The starting design is a 116-residue nanobody modelled against a helical face of 50S ribosomal protein L30 from Candidatus Woesearchaeota. Nothing here is measured in a lab: the structures and the effect of every substitution are computed predictions.

Target sequence: MADGEDQIAEIKKNLKEDKIVIGTKEVMRELQKGGLSKIFFASNPSAKTEGDISSYARVIGCPTEKLAIPNDELGTVCKKQFFISVVGIKK

Starting nanobody: QVQLQESGGGLVQPGGSLRLSCAASGDVDSIIIMGWYRQSPGKQRELVATIFVAWGLPHVYSVKGRFTISRENAKNAWYLQMNSLKPEDTGVYYCHAVRPGGRDSWGQGTQVTVSS

Numbering runs sequentially along each chain, without an antibody scheme. The binder's CDR2 supplies much of the interface: F52 lies against target Q32, Y56 and I60, with W55 and H59 extending the contact. From CDR1, I32 and I33 also meet target Y56, while binder I33, L47 and T50 gather around target V59. Framework Y61 rests on target K33 and I60, and D104 in CDR3 pairs with target R58.

## Candidate 1: H59T

Binder H59 lies against target Q32 and K33 and hydrogen-bonds to the Q32 backbone. Under H59T, predicted binding is essentially unaffected, and the starting sequence remains the working design. Threonine keeps only the packing against Q32, suggesting that the histidine's other contacts add little.

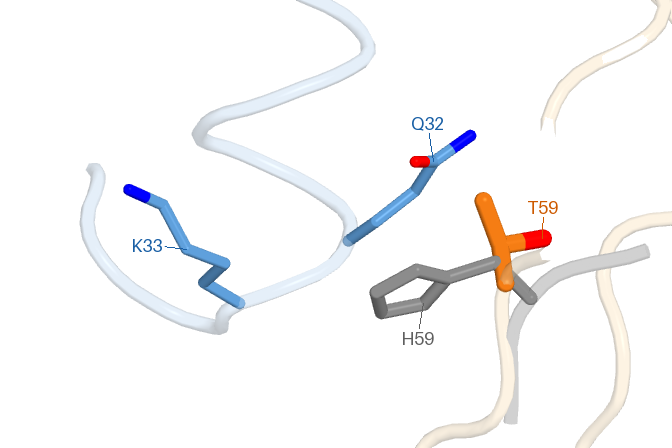
H59T beside target Q32 and K33, with the old side chain in gray, the new one in orange and target residues in blue. Dashes in these pictures mark polar contacts in a single prediction; the text counts only contacts that most of the models share.

## Candidate 2: F52L

The ring of binder F52 sits among target Q32, Y56 and I60. With F52L, the modelled complex is about as tight as before, and phenylalanine stays. Leucine touches target M28 and Y56. Binder I32 and A54 lose their backbone hydrogen bonds to Y56, but new packing by neighbouring residues may compensate.

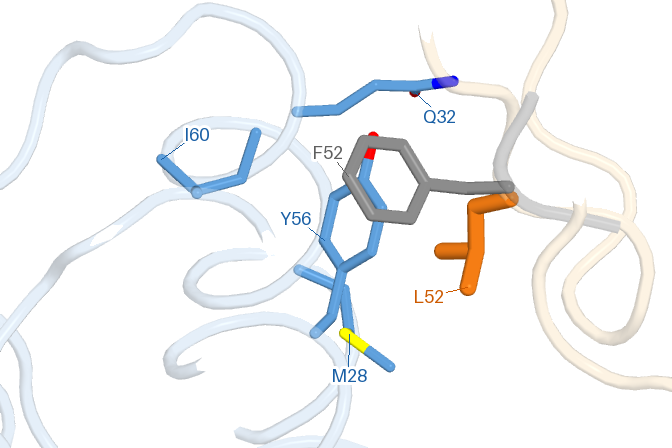
F52L with target M28, Q32, Y56 and I60.

## Candidate 3: F52Q/W55L/D104Q

This candidate replaces binder F52, the D104 that pairs with target R58, and W55, which spans target T24, M28, K48 and D52. Swapping in all three is expected to leave a far weaker binder, so none is kept. The nanobody cannot be placed reliably, leaving no new contacts to interpret, and no single substitution can take the blame.

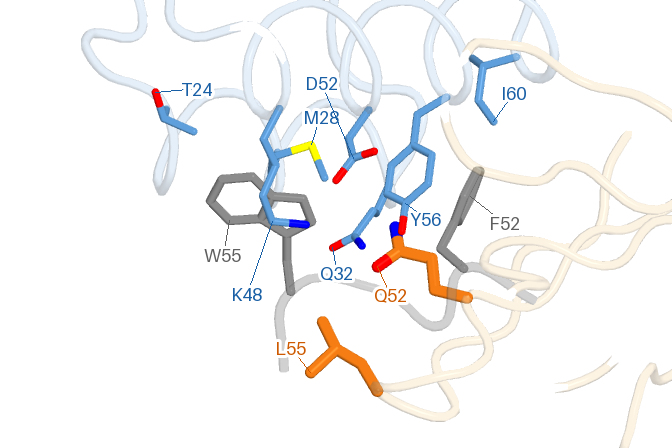
F52Q and W55L laid onto the earlier pose, with target T24, M28, Q32, K48, D52, Y56 and I60.

## Candidate 4: D104T

Binder D104 ties CDR3 to target R58 through a salt bridge. The prediction for D104T is a large loss, and aspartate stays. Threonine makes no lasting target contact, and binder I33 and T50 slip off target S55 and V59, respectively. In this design, the charge pair seems to help seat the wider interface.

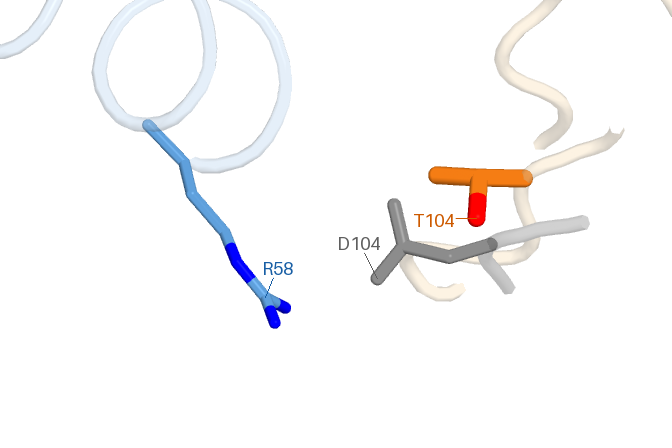
D104T beside target R58.

## Candidate 5: D104P

Proline now replaces the same aspartate opposite target R58. D104P hurts computed binding and is set aside. Proline has no stable contact with the target, and binder L47 and T50 leave target V59. The missing charge is again a plausible cause.

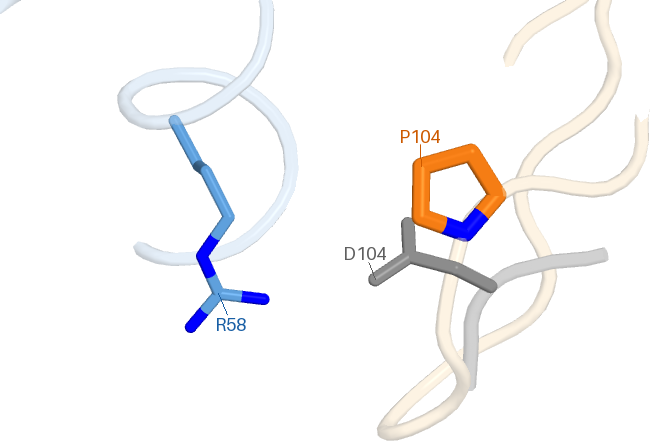
D104P beside target R58.

## Candidate 6: D104E

D104E lengthens the acidic side chain facing target R58 by a methylene. The change decreases predicted affinity, so the working design keeps D104. Glutamate still makes the salt bridge, but binder A54 loses its backbone hydrogen bond to target Y56. Charge alone is apparently insufficient here, and the longer reach may shift how the nanobody sits.

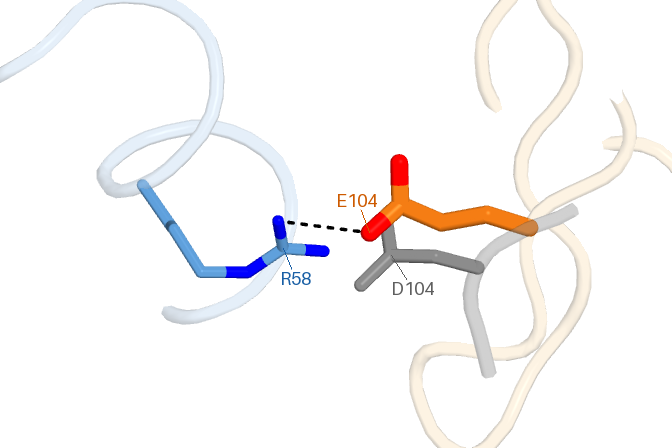
D104E beside target R58.

## Candidate 7: W55F/P100S/G102D

Binder W55 covers target T24, M28 and K48 and hydrogen-bonds to target D52. In CDR3, P100 has no lasting contact and G102 only grazes target S55 and R58. Under W55F/P100S/G102D, predicted binding is better, and this becomes the working design.

F55 rests on target M28, S100 brushes target D52, and D102 hydrogen-bonds to target S55 while forming a salt bridge with R58. Binder T50 also gains hydrogen bonds to target Q32. An added carboxylate beside the arginine is an attractive explanation, but the three substitutions arrive together and their shares are unknown.

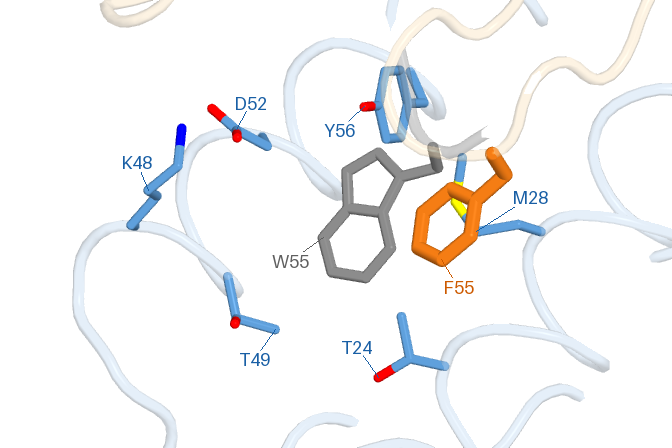
W55F with target T24, M28, K48, T49, D52 and Y56.

## Candidate 8: F52L

F52L returns in the new working design, where binder F52 touches target M28 as well as Q32, Y56 and I60. The modelled complex is looser, and F52 stays. Leucine reaches only M28 and Y56, as it did before. A substitution tolerated earlier now carries a cost, perhaps because the adjusted interface relies more on the broad ring.

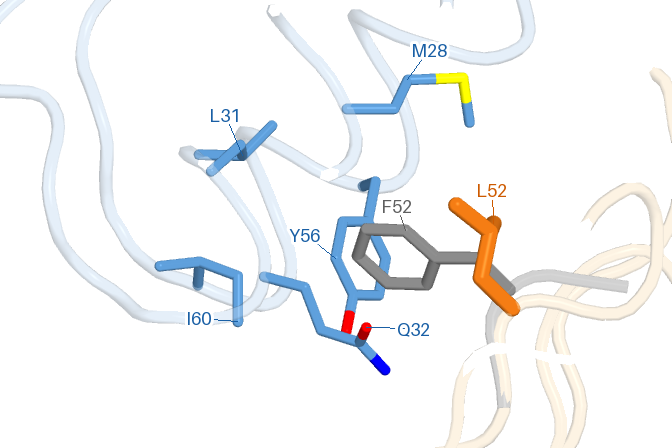
F52L with target M28, L31, Q32, Y56 and I60.

## Candidate 9: G56N

Binder G56, in CDR2, makes no persistent contact with the target. Swapping in asparagine is predicted to give a stronger binder, and G56N is carried forward. N56 also stays off the target, but binder F52 now reaches target L31 and binder F55 reaches target Y56. The effect is probably indirect: replacing a flexible glycine may favor a loop shape that presents both rings well.

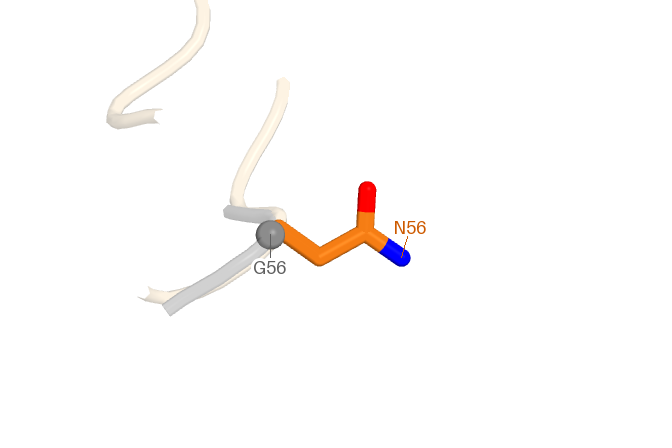
G56N, with no target residue near enough to draw.

## Candidate 10: F52H/G101L/D102N

Binder F52 now contacts target M28, L31, Q32, Y56 and I60. Binder G101 skims target D52, and D102 engages target S55 and R58. The computed result for F52H/G101L/D102N is a large loss, and all three are dropped.

H52 retains only M28. L101 and N102 make backbone hydrogen bonds to S55, and N102 hydrogen-bonds to R58 in place of the salt bridge. Both the thinner hydrophobic packing and the lost charge could matter, though neither can be separated from the added leucine.

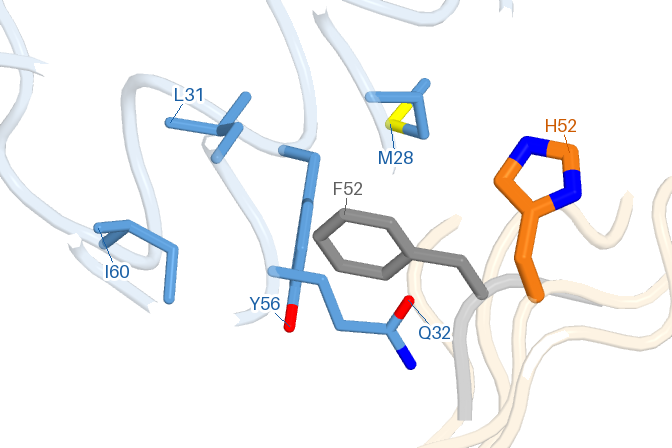
F52H with target M28, L31, Q32, Y56 and I60.

## Candidate 11: V98F

Binder V98, in CDR3, lightly touches target S55, R58 and V59. V98F badly hurts predicted binding, so valine stays. Phenylalanine presses against those same residues, but binder I32, F52 and F55 lose contact with target D52, L31 and T24, respectively. The ring may act as a wedge, gaining local contact at the expense of the overall fit.

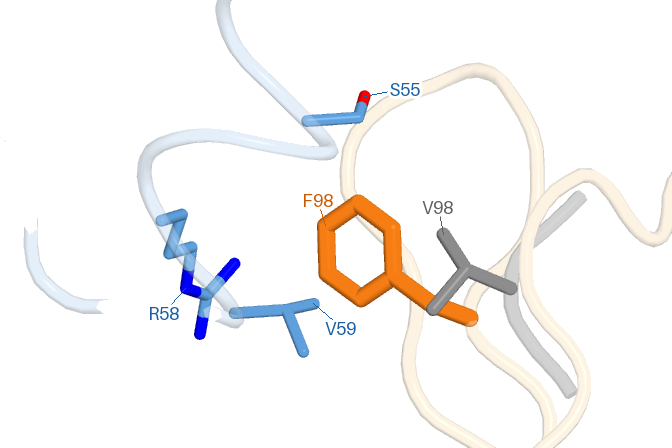
V98F with target S55, R58 and V59.

## Candidate 12: P58S

Binder P58, in CDR2, just grazes target Q32. The P58S change increases predicted affinity and joins the working design. Serine touches Q32 just as lightly, so the contacts do not explain the gain. Releasing proline's backbone constraint is one possibility.

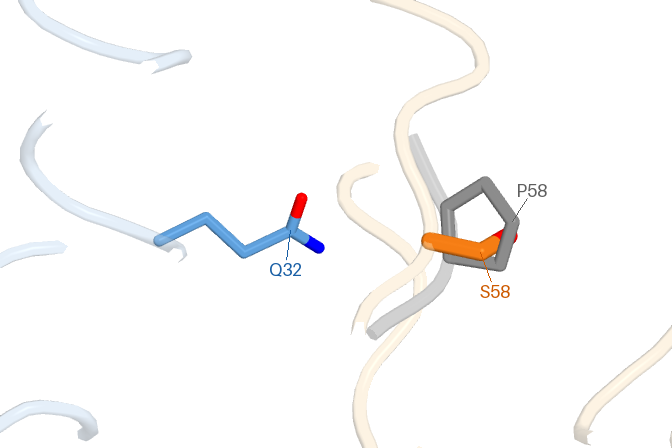
P58S beside target Q32.

## Candidate 13: D104N

Binder D104 still forms its salt bridge with target R58. Under D104N, modelled binding is about the same, and the working design keeps aspartate. Asparagine has no lasting target contact, and binder S100 and D102 lose hydrogen bonds to target D52 and S55, while binder I32, V53 and A54 gain backbone hydrogen bonds to target Y56. Those gains may compensate, and with D102 available to R58, the charge at 104 probably matters less than it did at the start.

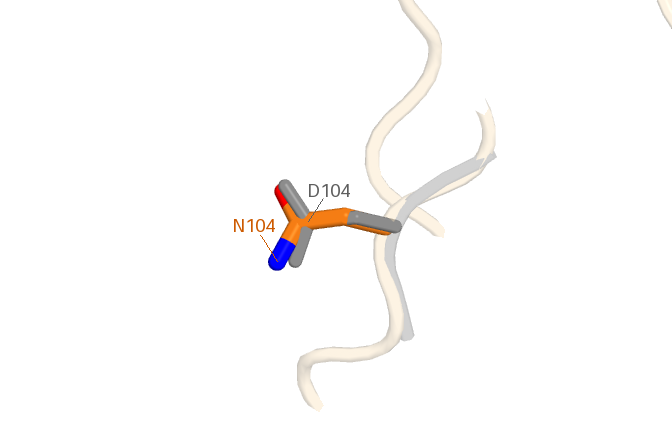
D104N with the old binder laid onto the new pose and no target residue near enough to draw.

## Candidate 14: F55L

Binder F55 lies across target T24, K25, M28 and Y56. The complex bearing F55L is predicted to be about as tight as the working design's, and F55 stays. Leucine holds on to K25 and M28, suggesting that hydrophobic cover there is enough without an aromatic ring.

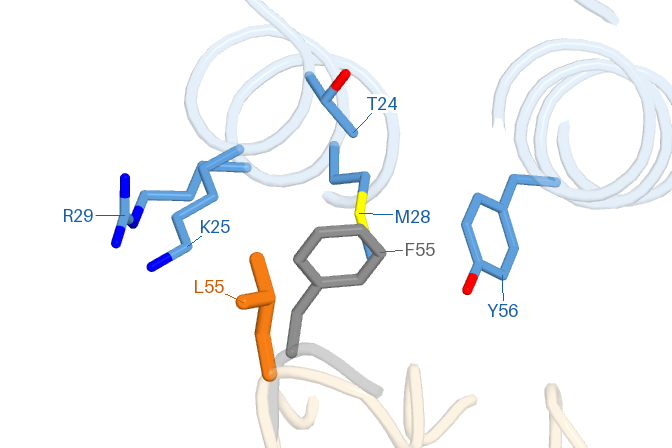
F55L with target T24, K25, M28, R29 and Y56.

## Candidate 15: H59W

Binder H59 rests against target Q32 and K33. Swapping in tryptophan is expected to leave a much weaker binder, and histidine is retained. W59 touches the same residues, but binder T50 loses a hydrogen bond to Q32, and binder F55 and L57 come off target T24 and M28. Since the smaller threonine was tolerated earlier, excess bulk displacing CDR2 is a reasonable reading.

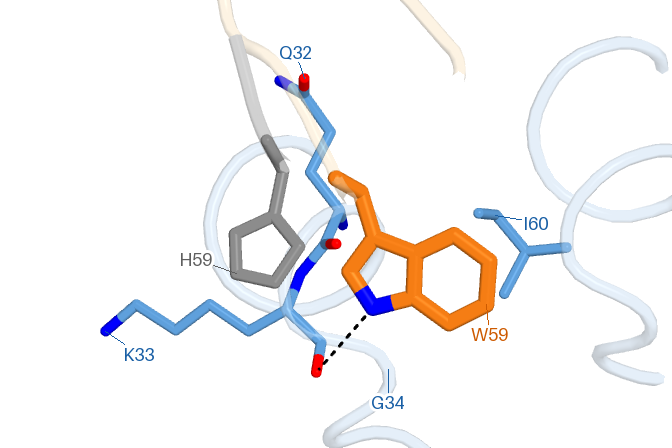
H59W with target Q32, K33, G34 and I60.

## Candidate 16: S100L

In the working design, binder S100 hydrogen-bonds to target D52. The prediction for S100L is a large loss, so serine stays. Leucine only brushes target K48 and D52. It gives up the hydrogen bond and puts a nonpolar group beside charged residues, probably with too little packing to repay the cost.

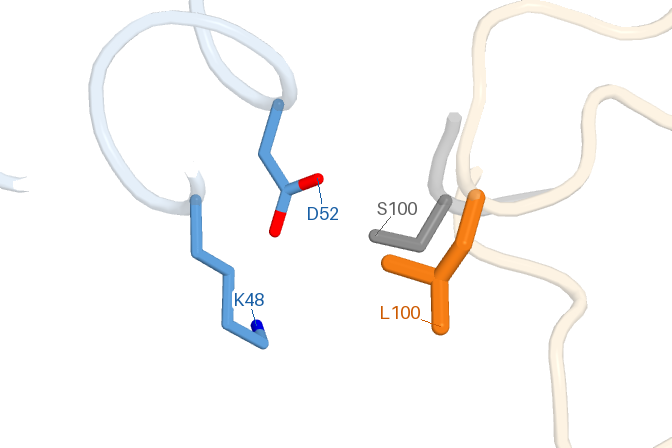
S100L with target K48 and D52.

## Candidate 17: L57R

Binder L57 lies on target M28 and R29 and makes a backbone hydrogen bond to target Q32. L57R hurts computed binding and is not kept. Arginine finds no stable contact, and binder F52 and F55 lose some of their packing. A positive charge likely suits neither the methionine nor the target's own arginine.

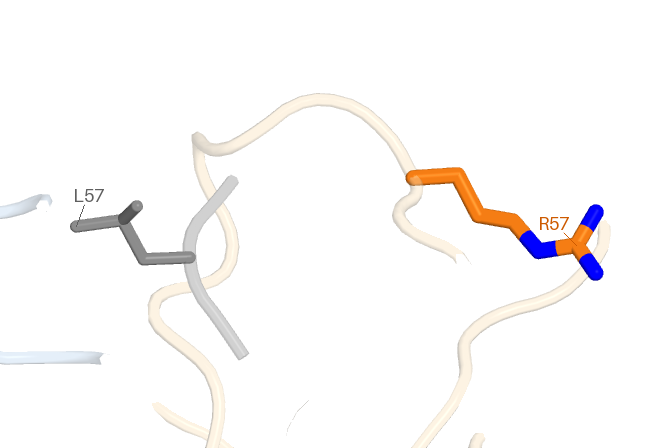
L57R with the old binder laid onto the new pose and no target residue near enough to draw.

## Candidate 18: S58N

Binder S58 makes only glancing contact with target Q32. The S58N change sharply decreases predicted affinity, and serine stays. Asparagine does not settle against the target, binder T50 loses its hydrogen bonds to Q32, and binder F52 leaves target M28. Serine outdoes both proline and asparagine, which suggests that this position acts through the shape of CDR2.

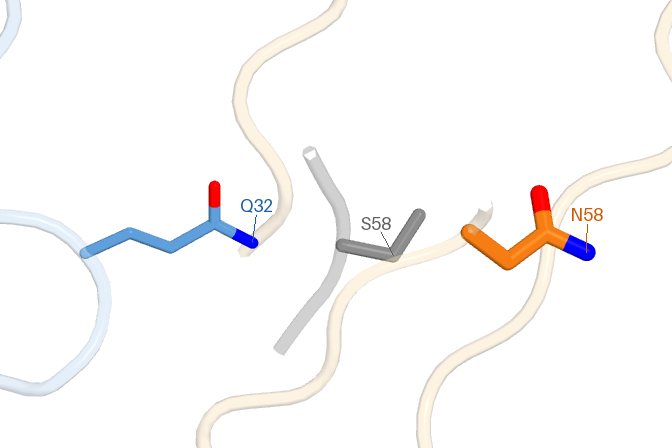
S58N beside target Q32.

## Candidate 19: L57F

L57F puts a ring in place of the leucine that covers target M28 and R29 and bonds through its backbone to target Q32. Predicted binding is worse, and leucine stays. Phenylalanine contacts only Q32, without the hydrogen bond. Hydrophobicity alone seems insufficient, and leucine's branched shape probably fits this surface better.

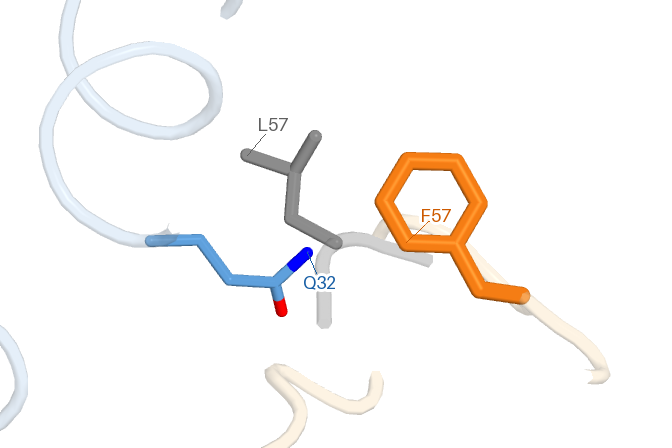
L57F beside target Q32, with the old binder laid onto the new pose.

## The final design and what the target favors

The best design is candidate 12, which carries W55F/G56N/P58S/P100S/G102D. It is predicted to bind far better than the start, and its interface is modelled with confidence.

Final nanobody: QVQLQESGGGLVQPGGSLRLSCAASGDVDSIIIMGWYRQSPGKQRELVATIFVAFNLSHVYSVKGRFTISRENAKNAWYLQMNSLKPEDTGVYYCHAVRSGDRDSWGQGTQVTVSS

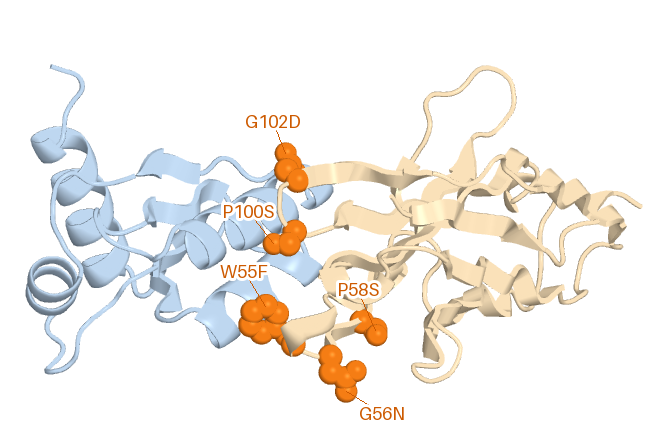
The final complex, with the target in pale blue, the binder in pale orange and side chains that differ from the start as orange spheres.

The predictions favor a hydrophobic centre over target M28, L31, Y56, V59 and I60. In the binder, that means phenylalanine at 52, phenylalanine or leucine at 55, and leucine at 57, supported by the unvaried I32 and I33. Target Q32 takes hydrogen bonds from binder T50, L57 and Y61. Asparagine at binder position 56 and serine at 58 are favored despite little or no direct contact, probably because they shape CDR2.

From CDR3, the predictions favor short polar and acidic side chains: serine at 100 for target D52, and aspartates at 102 and 104 for target R58, with D102 also reaching target S55. Asparagine is tolerated at 104 in a design that already has D102.

The predictions argue against large aromatics at binder positions 59 and 98, arginine or phenylalanine at 57, asparagine at 58, leucine at 100, and trimming F52 to leucine in the improved interface. They also disfavor leaving target R58 without an acidic partner. Extra local contact appears to be of little use when it disturbs the way CDR2 lies against the target's helices.